The binder covers a patch of the molybdopterin synthase subunit MoaD from Methanomicrobiales, where strands carrying hydrophobic side chains are bordered by loops and the C-terminal tail.

Target sequence: MKIRYQTYARFVEFFGKEGDIEVIPGTTVQGFLELLTGEDEKKQSLLFDENGTVRRYVIILKNKDRILNEETDSTDLQDGDELIIYPPVSGG

Starting design, a 65-residue minibinder: PSLEEIIEHMTPDQREEAIDILSAIYLLVGSSRKKGKLYPSDAELIIRQMRRLASIIEEGRKRAQ

Structure prediction before any mutation:
């Protein structure tokens, strides 16, 4: 199944403004994000904390519905789903 | 200074960031309206976005003076 995604701000440089990834049925939002980073440690550090959990203040929406960071490993994806992934604001 | 003068004195990167911030707030509020509630964690995210935006505006205002 194909999942579309869109990023903003500093994530555009690392993940692209938009794209899509083919995933297997049963893939969760967490699983998608892991595919998006692959084995790239820099990309991993942008999305995940040291425990592999989505970093505090990263904003994720699925089909315009907010997905809380603690829900990503229990939220299944369906064909044609769209994800929005937005970084934490710059520390001032 | 007028709003137009403040915006004129933002850097291009600050203007782009301001637009992205407004987009994030719009998305969070939109999701909240659809669900009929506002999670406290999303309220905190909106506040952080608003604080960053205010910082960008204040920097532009200082340059316009």
């Amino acid at each position: 199944m194909k999942i579309r995604y869109q990023t903003y701000a500093r994530f555009v440089e690392f993940f692209g403004k938009e794209g899509d990834i083919e995933v297997i049925p049963g893939t969760t939002v967490q699983g998608f994000l892991e595919l998006l980073t692959g084995e790239d440690e820099k990309k991993q550090s942008l999305l995940f904390d040291e425990n592999g959990t989505v970093r505090r203040y990263v904003i994720i929406l699925k089909n315009k519905d907010r997905i809380l960071n603690e829900e990503t490993d229990s939220t299944d994806l369906q064909d044609g789903d769209e994800l929005i992934i937005y970084p934490p604001v710059s520390g001032g | 200074p007028s709003l137009e003068e403040i915006i004129e004195h933002m850097t291009p990167d600050q203007r782009e960031e301001a637009i992205d911030i407004l987009s994030a707030i719009y998305l969070l509020v939109g999701s909240s309206r659809k669900k009929g509630k506002l999670y406290p964690s999303d309220a905190e995210l909106i506040i952080r976005q608003m604080r960053r935006l205010a910082s960008i505006i204040e920097e532009g205002r200082k340059r316009a003076q």

All structures and outcomes here are computed, and none has been confirmed by experiment.

At the start, the binder's helix 2 lays A24, L27 and L28 against the strands, while helix 3 meets target Y57, I59, R66 and V89. Target residues are always marked as such, and all others are the binder's. Each trial alters the current lead, the best design so far.

Trial 1. What happens when helix 2 takes both I21→W and S31→I?

Result: The pair ranks lower than the start. Originally, the I21 backbone hydrogen-bonds to target Y86, and S31 to the backbone of target R66. The variant cannot be placed reliably; either larger side chain could be responsible.

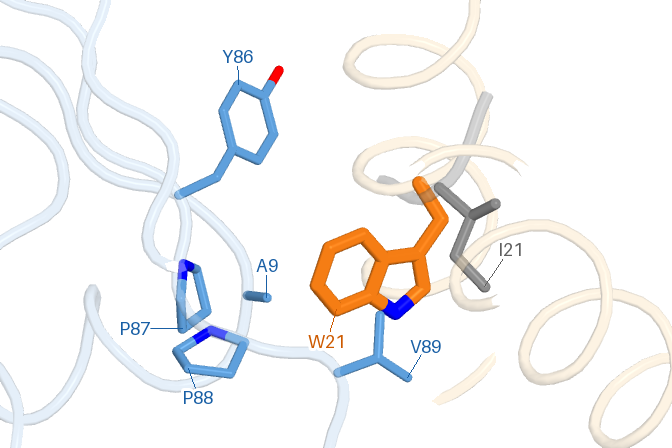
I21→W near target Y86 and V89, with the old side chain gray, the new one orange and target residues blue. Each close-up shows one of several predicted models, with close polar atoms joined by dashes; only those that persist from model to model count as bonds in the text.

Trial 2. How does R48→W in helix 3 fare?

Result: Computed binding goes down. R48 rests against target Y57, and tryptophan leaves the binding geometry uncertain. A rigid ring may be a poor substitute for a flexible chain with a charged tip.

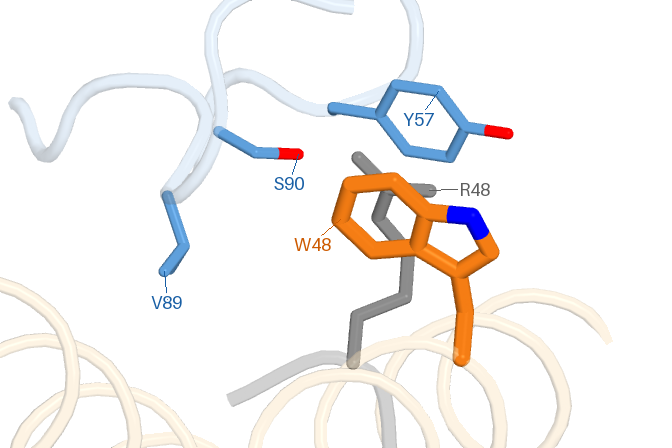
R48→W beside target Y57, V89 and S90.

Trial 3. What about S23→T in helix 2 with Q49→R in helix 3?

Result: The ranking hardly moves, and the start remains the current lead. T23 reaches target Y8, where serine had no steady partner. R49 keeps glutamine's contact with target V89, adds target I59 and hydrogen-bonds to the backbone of target P87, while R48 gains a hydrogen bond to target Y57. Extra contacts need not improve a design.

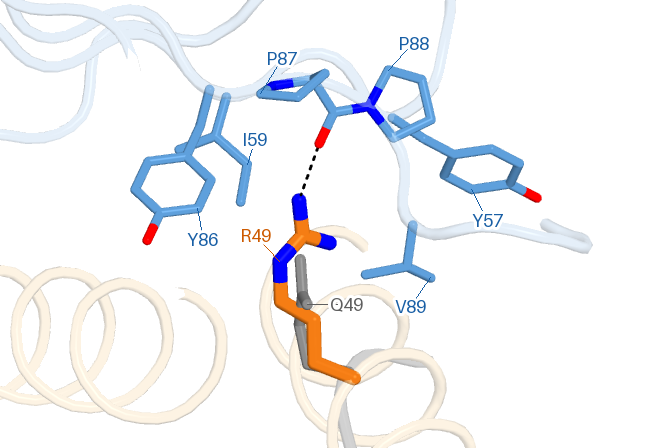
Q49→R among target I59, P87 and V89.

Trial 4. What does D42→W do early in helix 3?

Result: It scores far below the start. D42 forms a salt bridge with target R66, and the variant has no dependable placement. Tryptophan is probably too bulky for this polar spot.

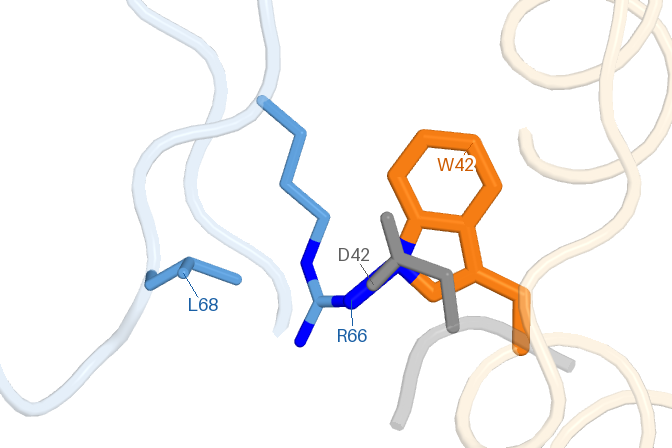
D42→W next to target R66 and L68.

Trial 5. Does S31→K in helix 2 help or hurt?

Result: It is expected to hurt badly, and the modelled complex becomes uncertain. Serine's hydrogen bond to the backbone of target R66 suggests a close approach, with little room for lysine or the earlier isoleucine.

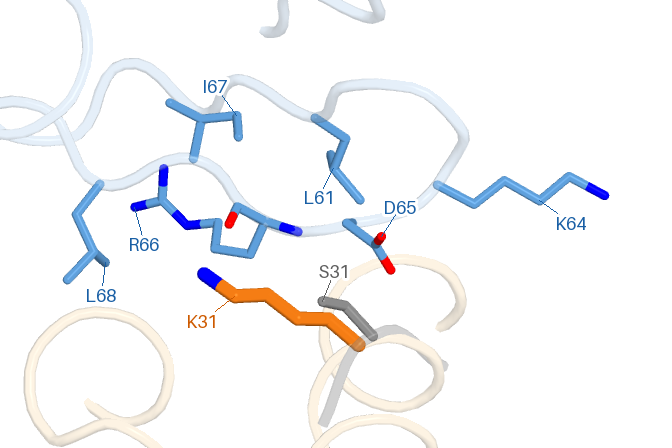
S31→K laid onto the earlier design's pose, near target D65, R66 and L68.

Trial 6. What follows from shortening a helix 3 amide with Q49→N?

Result: Computed binding goes up sharply, making this the current lead. Glutamine leaned on target V89, whereas asparagine only grazes target I59 and V89. New hydrogen bonds appear elsewhere: S23 and the A24 backbone to target Y86, and R48 to the backbone of target V89. The shorter side chain may let its neighbours settle into better positions.

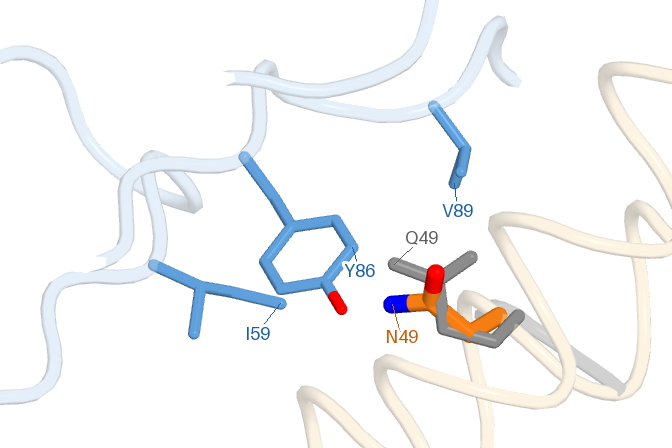
Q49→N with target I59, Y86 and V89.

Trial 7. With N49 in place, where does R48→T rank?

Result: It ranks far lower, with no trustworthy arrangement of the two chains. Arginine now spans target Y57 and the backbone of target V89, and threonine is presumably too short to do so.

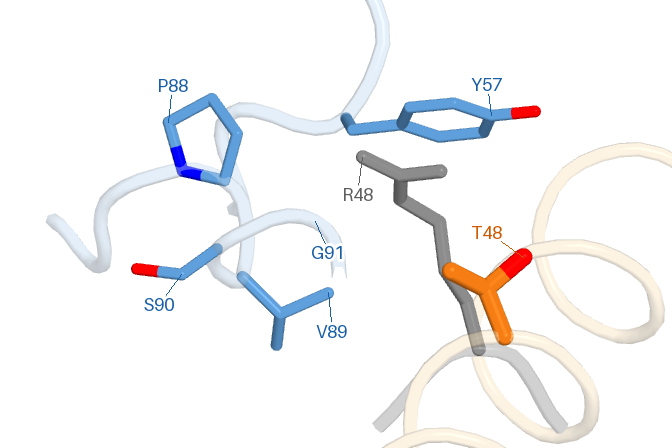
R48→T facing target Y57, V89 and S90.

Trial 8. What comes of removing a helix 2 charge with D20→N?

Result: The swap is predicted to weaken binding greatly. D20 touches target Y8 and hydrogen-bonds to the backbone of target A9, while N20 merely rests against that alanine. A carboxylate is likely the better acceptor for this loop's backbone NH.

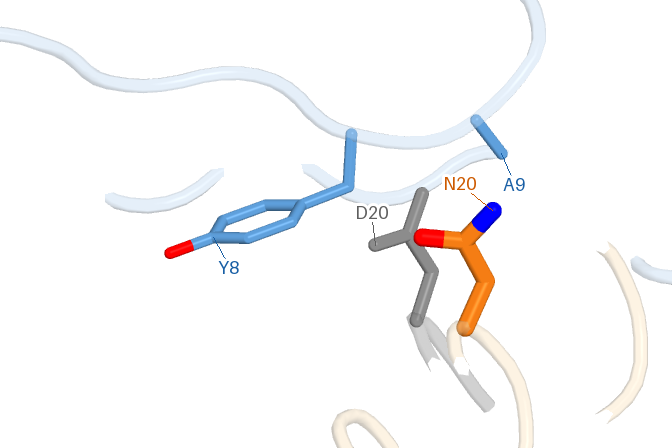
D20→N beside target Y8 and A9.

Trial 9. How do D42→T and L45→F do together in helix 3?

Result: They score far below the current lead. D42 pairs with target R66, and L45 lies against target Y57 and I59. The variant's contacts are too uncertain to read, and this trial cannot separate the two swaps.

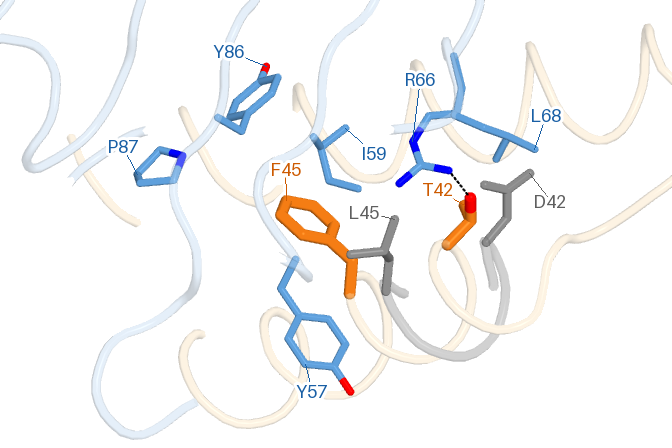
L45→F and D42→T near target Y57, I59 and R66.

Trial 10. What does Y39→E do in the loop between helices 2 and 3?

Result: It ranks higher and is carried forward. Neither the tyrosine it replaces nor the glutamate holds a steady target contact at this stage, so contacts do not explain the gain.

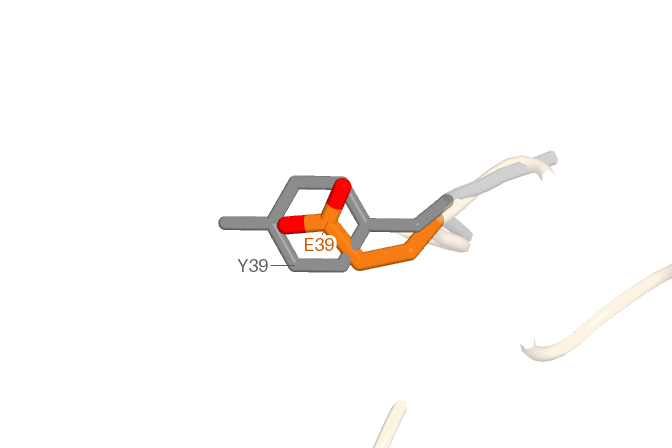
Y39→E, with no target residue close enough to be drawn.

Trial 11. How does R48→M in helix 3 compare?

Result: Computed binding goes down steeply. Methionine touches target Y57 and V89 but cannot make arginine's hydrogen bond to the tail backbone. Although D42 adds packing against target R66, I21 loses target V89 and R52 loses target S90. As with tryptophan and threonine, the missing feature seems to be arginine's far-reaching charged tip.

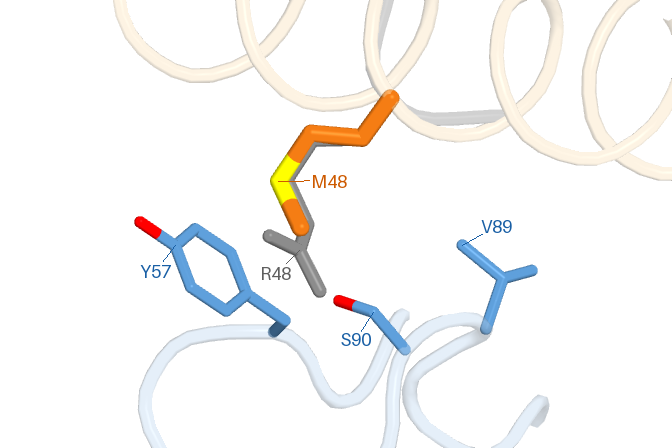
R48→M with target Y57, V89 and S90.

Trial 12. What is the effect of A24→T, midway along helix 2?

Result: The design ranks much lower and lacks a reliable docking position. A24 sits against target Y86 and hydrogen-bonds to it through the backbone. A branched side chain probably crowds that ring.

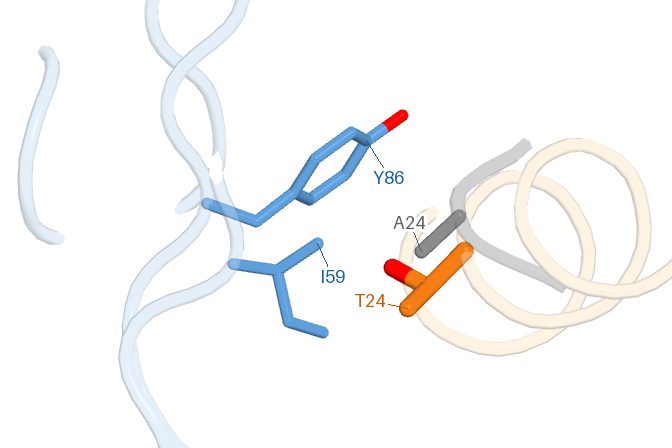
A24→T next to target I59 and Y86.

Trial 13. What if A24→R in helix 2 accompanies L45→A in helix 3?

Result: Together they are expected to hurt severely, and no clear binding mode emerges. Arginine may crowd target Y86, while alanine may leave a gap where leucine covered target Y57 and I59. Neither effect is isolated.

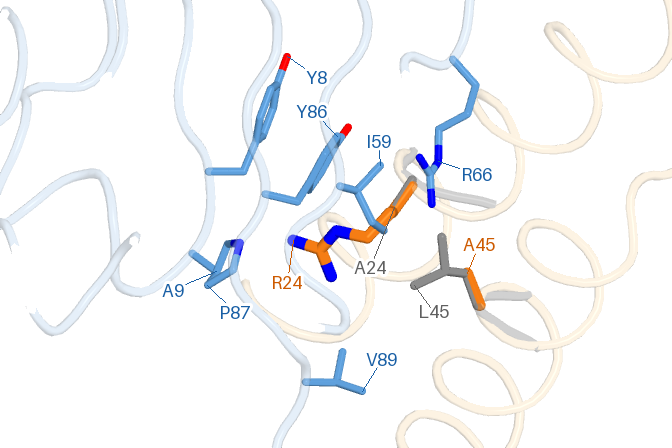
A24→R and L45→A laid onto the earlier design's pose, near target I59, R66 and Y86.

Trial 14. What if K34→R in helix 2 accompanies D42→T in helix 3?

Result: The pair is predicted to strengthen binding and becomes the current lead. R34 keeps lysine's salt bridge with target D65, and also contacts target K64 and hydrogen-bonds to its backbone. T42 trades the salt bridge with target R66 for a hydrogen bond and packing. Nearby, S31 meets target D65, K35 bonds to the backbone of target R66, and E39 reaches target L68. Neither swap earns sole credit, but threonine's presence here casts suspicion on L45→F in trial 9.

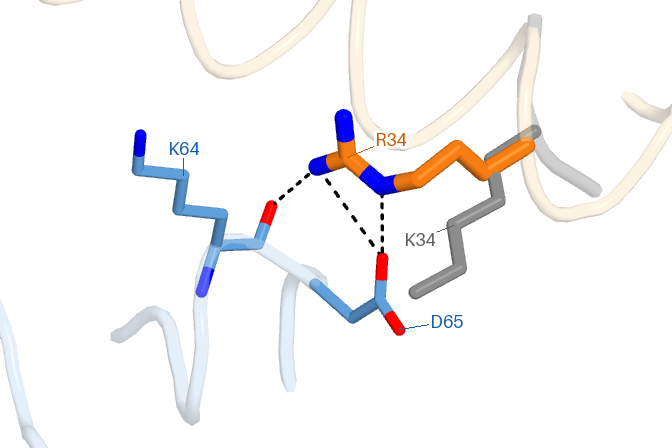
K34→R beside target K64 and D65.

Trial 15. Where does L45→P in helix 3 land?

Result: It scores far below the current lead, with its position on the target unresolved. L45 now contacts target Y57, I59 and R66. Proline likely gives up that packing and, lacking a backbone NH, disturbs the helix.

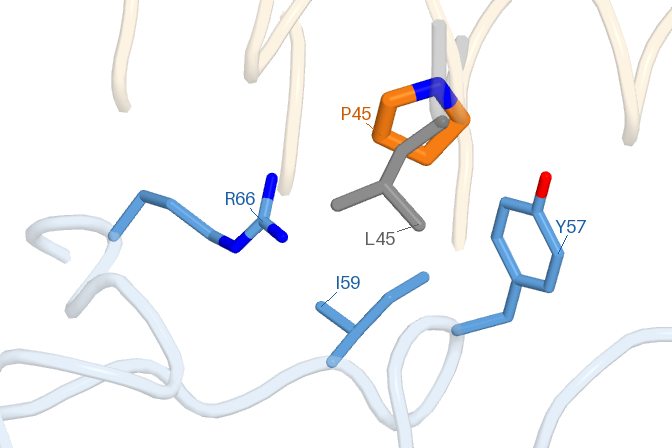
L45→P among target Y57, I59 and R66.

Trial 16. How does the design respond to I21→R in helix 2?

Result: It ranks lower. Arginine retains isoleucine's contact with target V89 and adds hydrogen bonds to the backbone of target P87 and P88, but R52 loses target S90. The new bonds may not repay the cost of partly burying a charge.

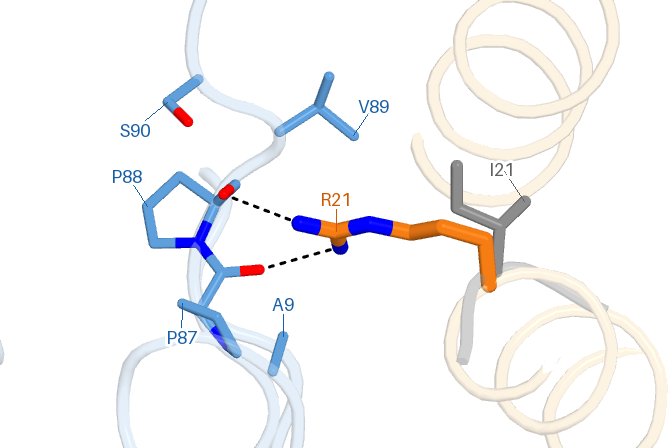
I21→R alongside target P87, P88 and V89.

Trial 17. What do two glutamates bring, D20→E in helix 2 and L45→E in helix 3?

Result: Computed binding goes down by a wide margin. E20 touches target A9 and hydrogen-bonds to target Y86, but lacks aspartate's bond to the loop backbone. Of leucine's partners, E45 keeps only target Y57. Also lost are the S41 bond to target R66 and the packing of E44 against target Y57 and R52 against target S90. Both a misplaced carboxylate and a charge on hydrophobic surface could contribute.

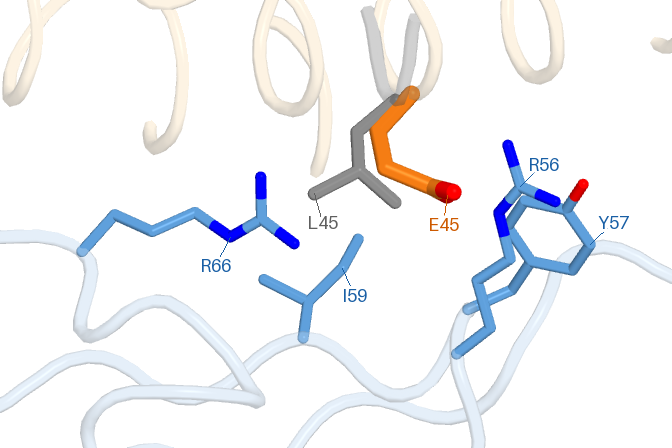
L45→E near target R56, Y57, I59 and R66.

Trial 18. What happens with S23→K in helix 2?

Result: It scores about level with the current lead and is not kept. Serine hydrogen-bonds to target Y86, while lysine only brushes target Y8 and Y86. The D20 backbone gains a bond to target Y86, as L27 loses that ring and R52 loses target S90. These changes may roughly cancel.

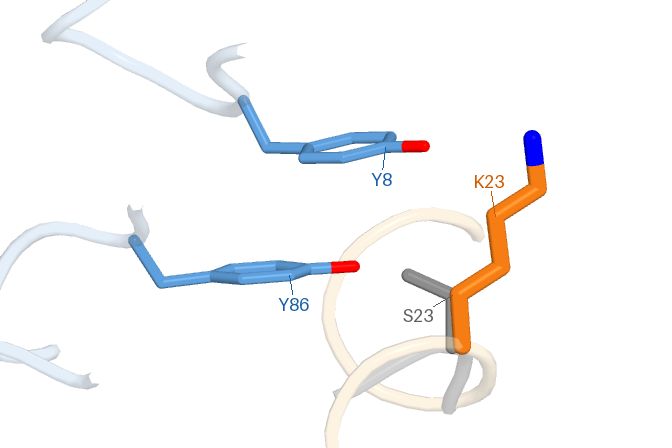
S23→K with target Y8 and Y86.

The best design overall comes from trial 14. It carries K34→R, Y39→E, D42→T and Q49→N, ranks far higher than the start and has a confidently predicted interface.

Final sequence: PSLEEIIEHMTPDQREEAIDILSAIYLLVGSSRRKGKLEPSTAELIIRNMRRLASIIEEGRKRAQ

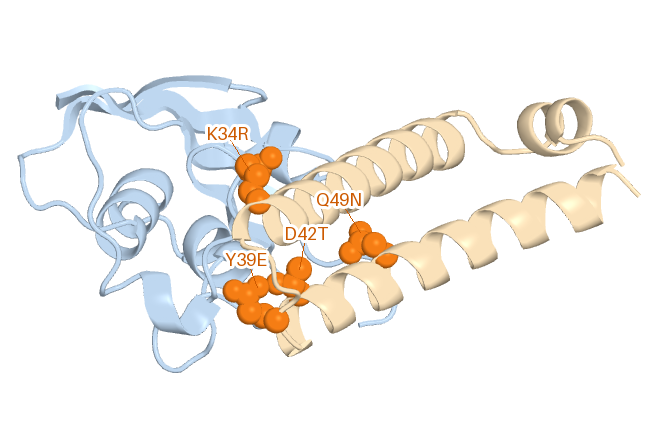
The whole final complex, with the target pale blue, the binder pale orange and side chains that differ from the start as orange spheres.

Against this target, the predictions favor a close-fitting hydrophobic centre: a small A24 against target Y86, with L27, L28 and L45 covering target Y57, I59, L61 and I84. I21 adds a nonpolar contact with target V89, and position 49 does best with the short asparagine.

Around that centre, they favor polar groups that reach the target's backbone: aspartate at 20 for target A9, serine at 31 for target R66, and arginine at 48, which lies against target Y57 and bonds to the tail, at target G92 in the final design. R34 and T42, as a pair, suit the target's K64 to R66 loop. Glutamate is preferred to tyrosine at 39, and position 23 appears tolerant. The predictions argue against added bulk at 24 or 31, a large ring at 42, arginine at 21, and replacing D20, L45 or R48.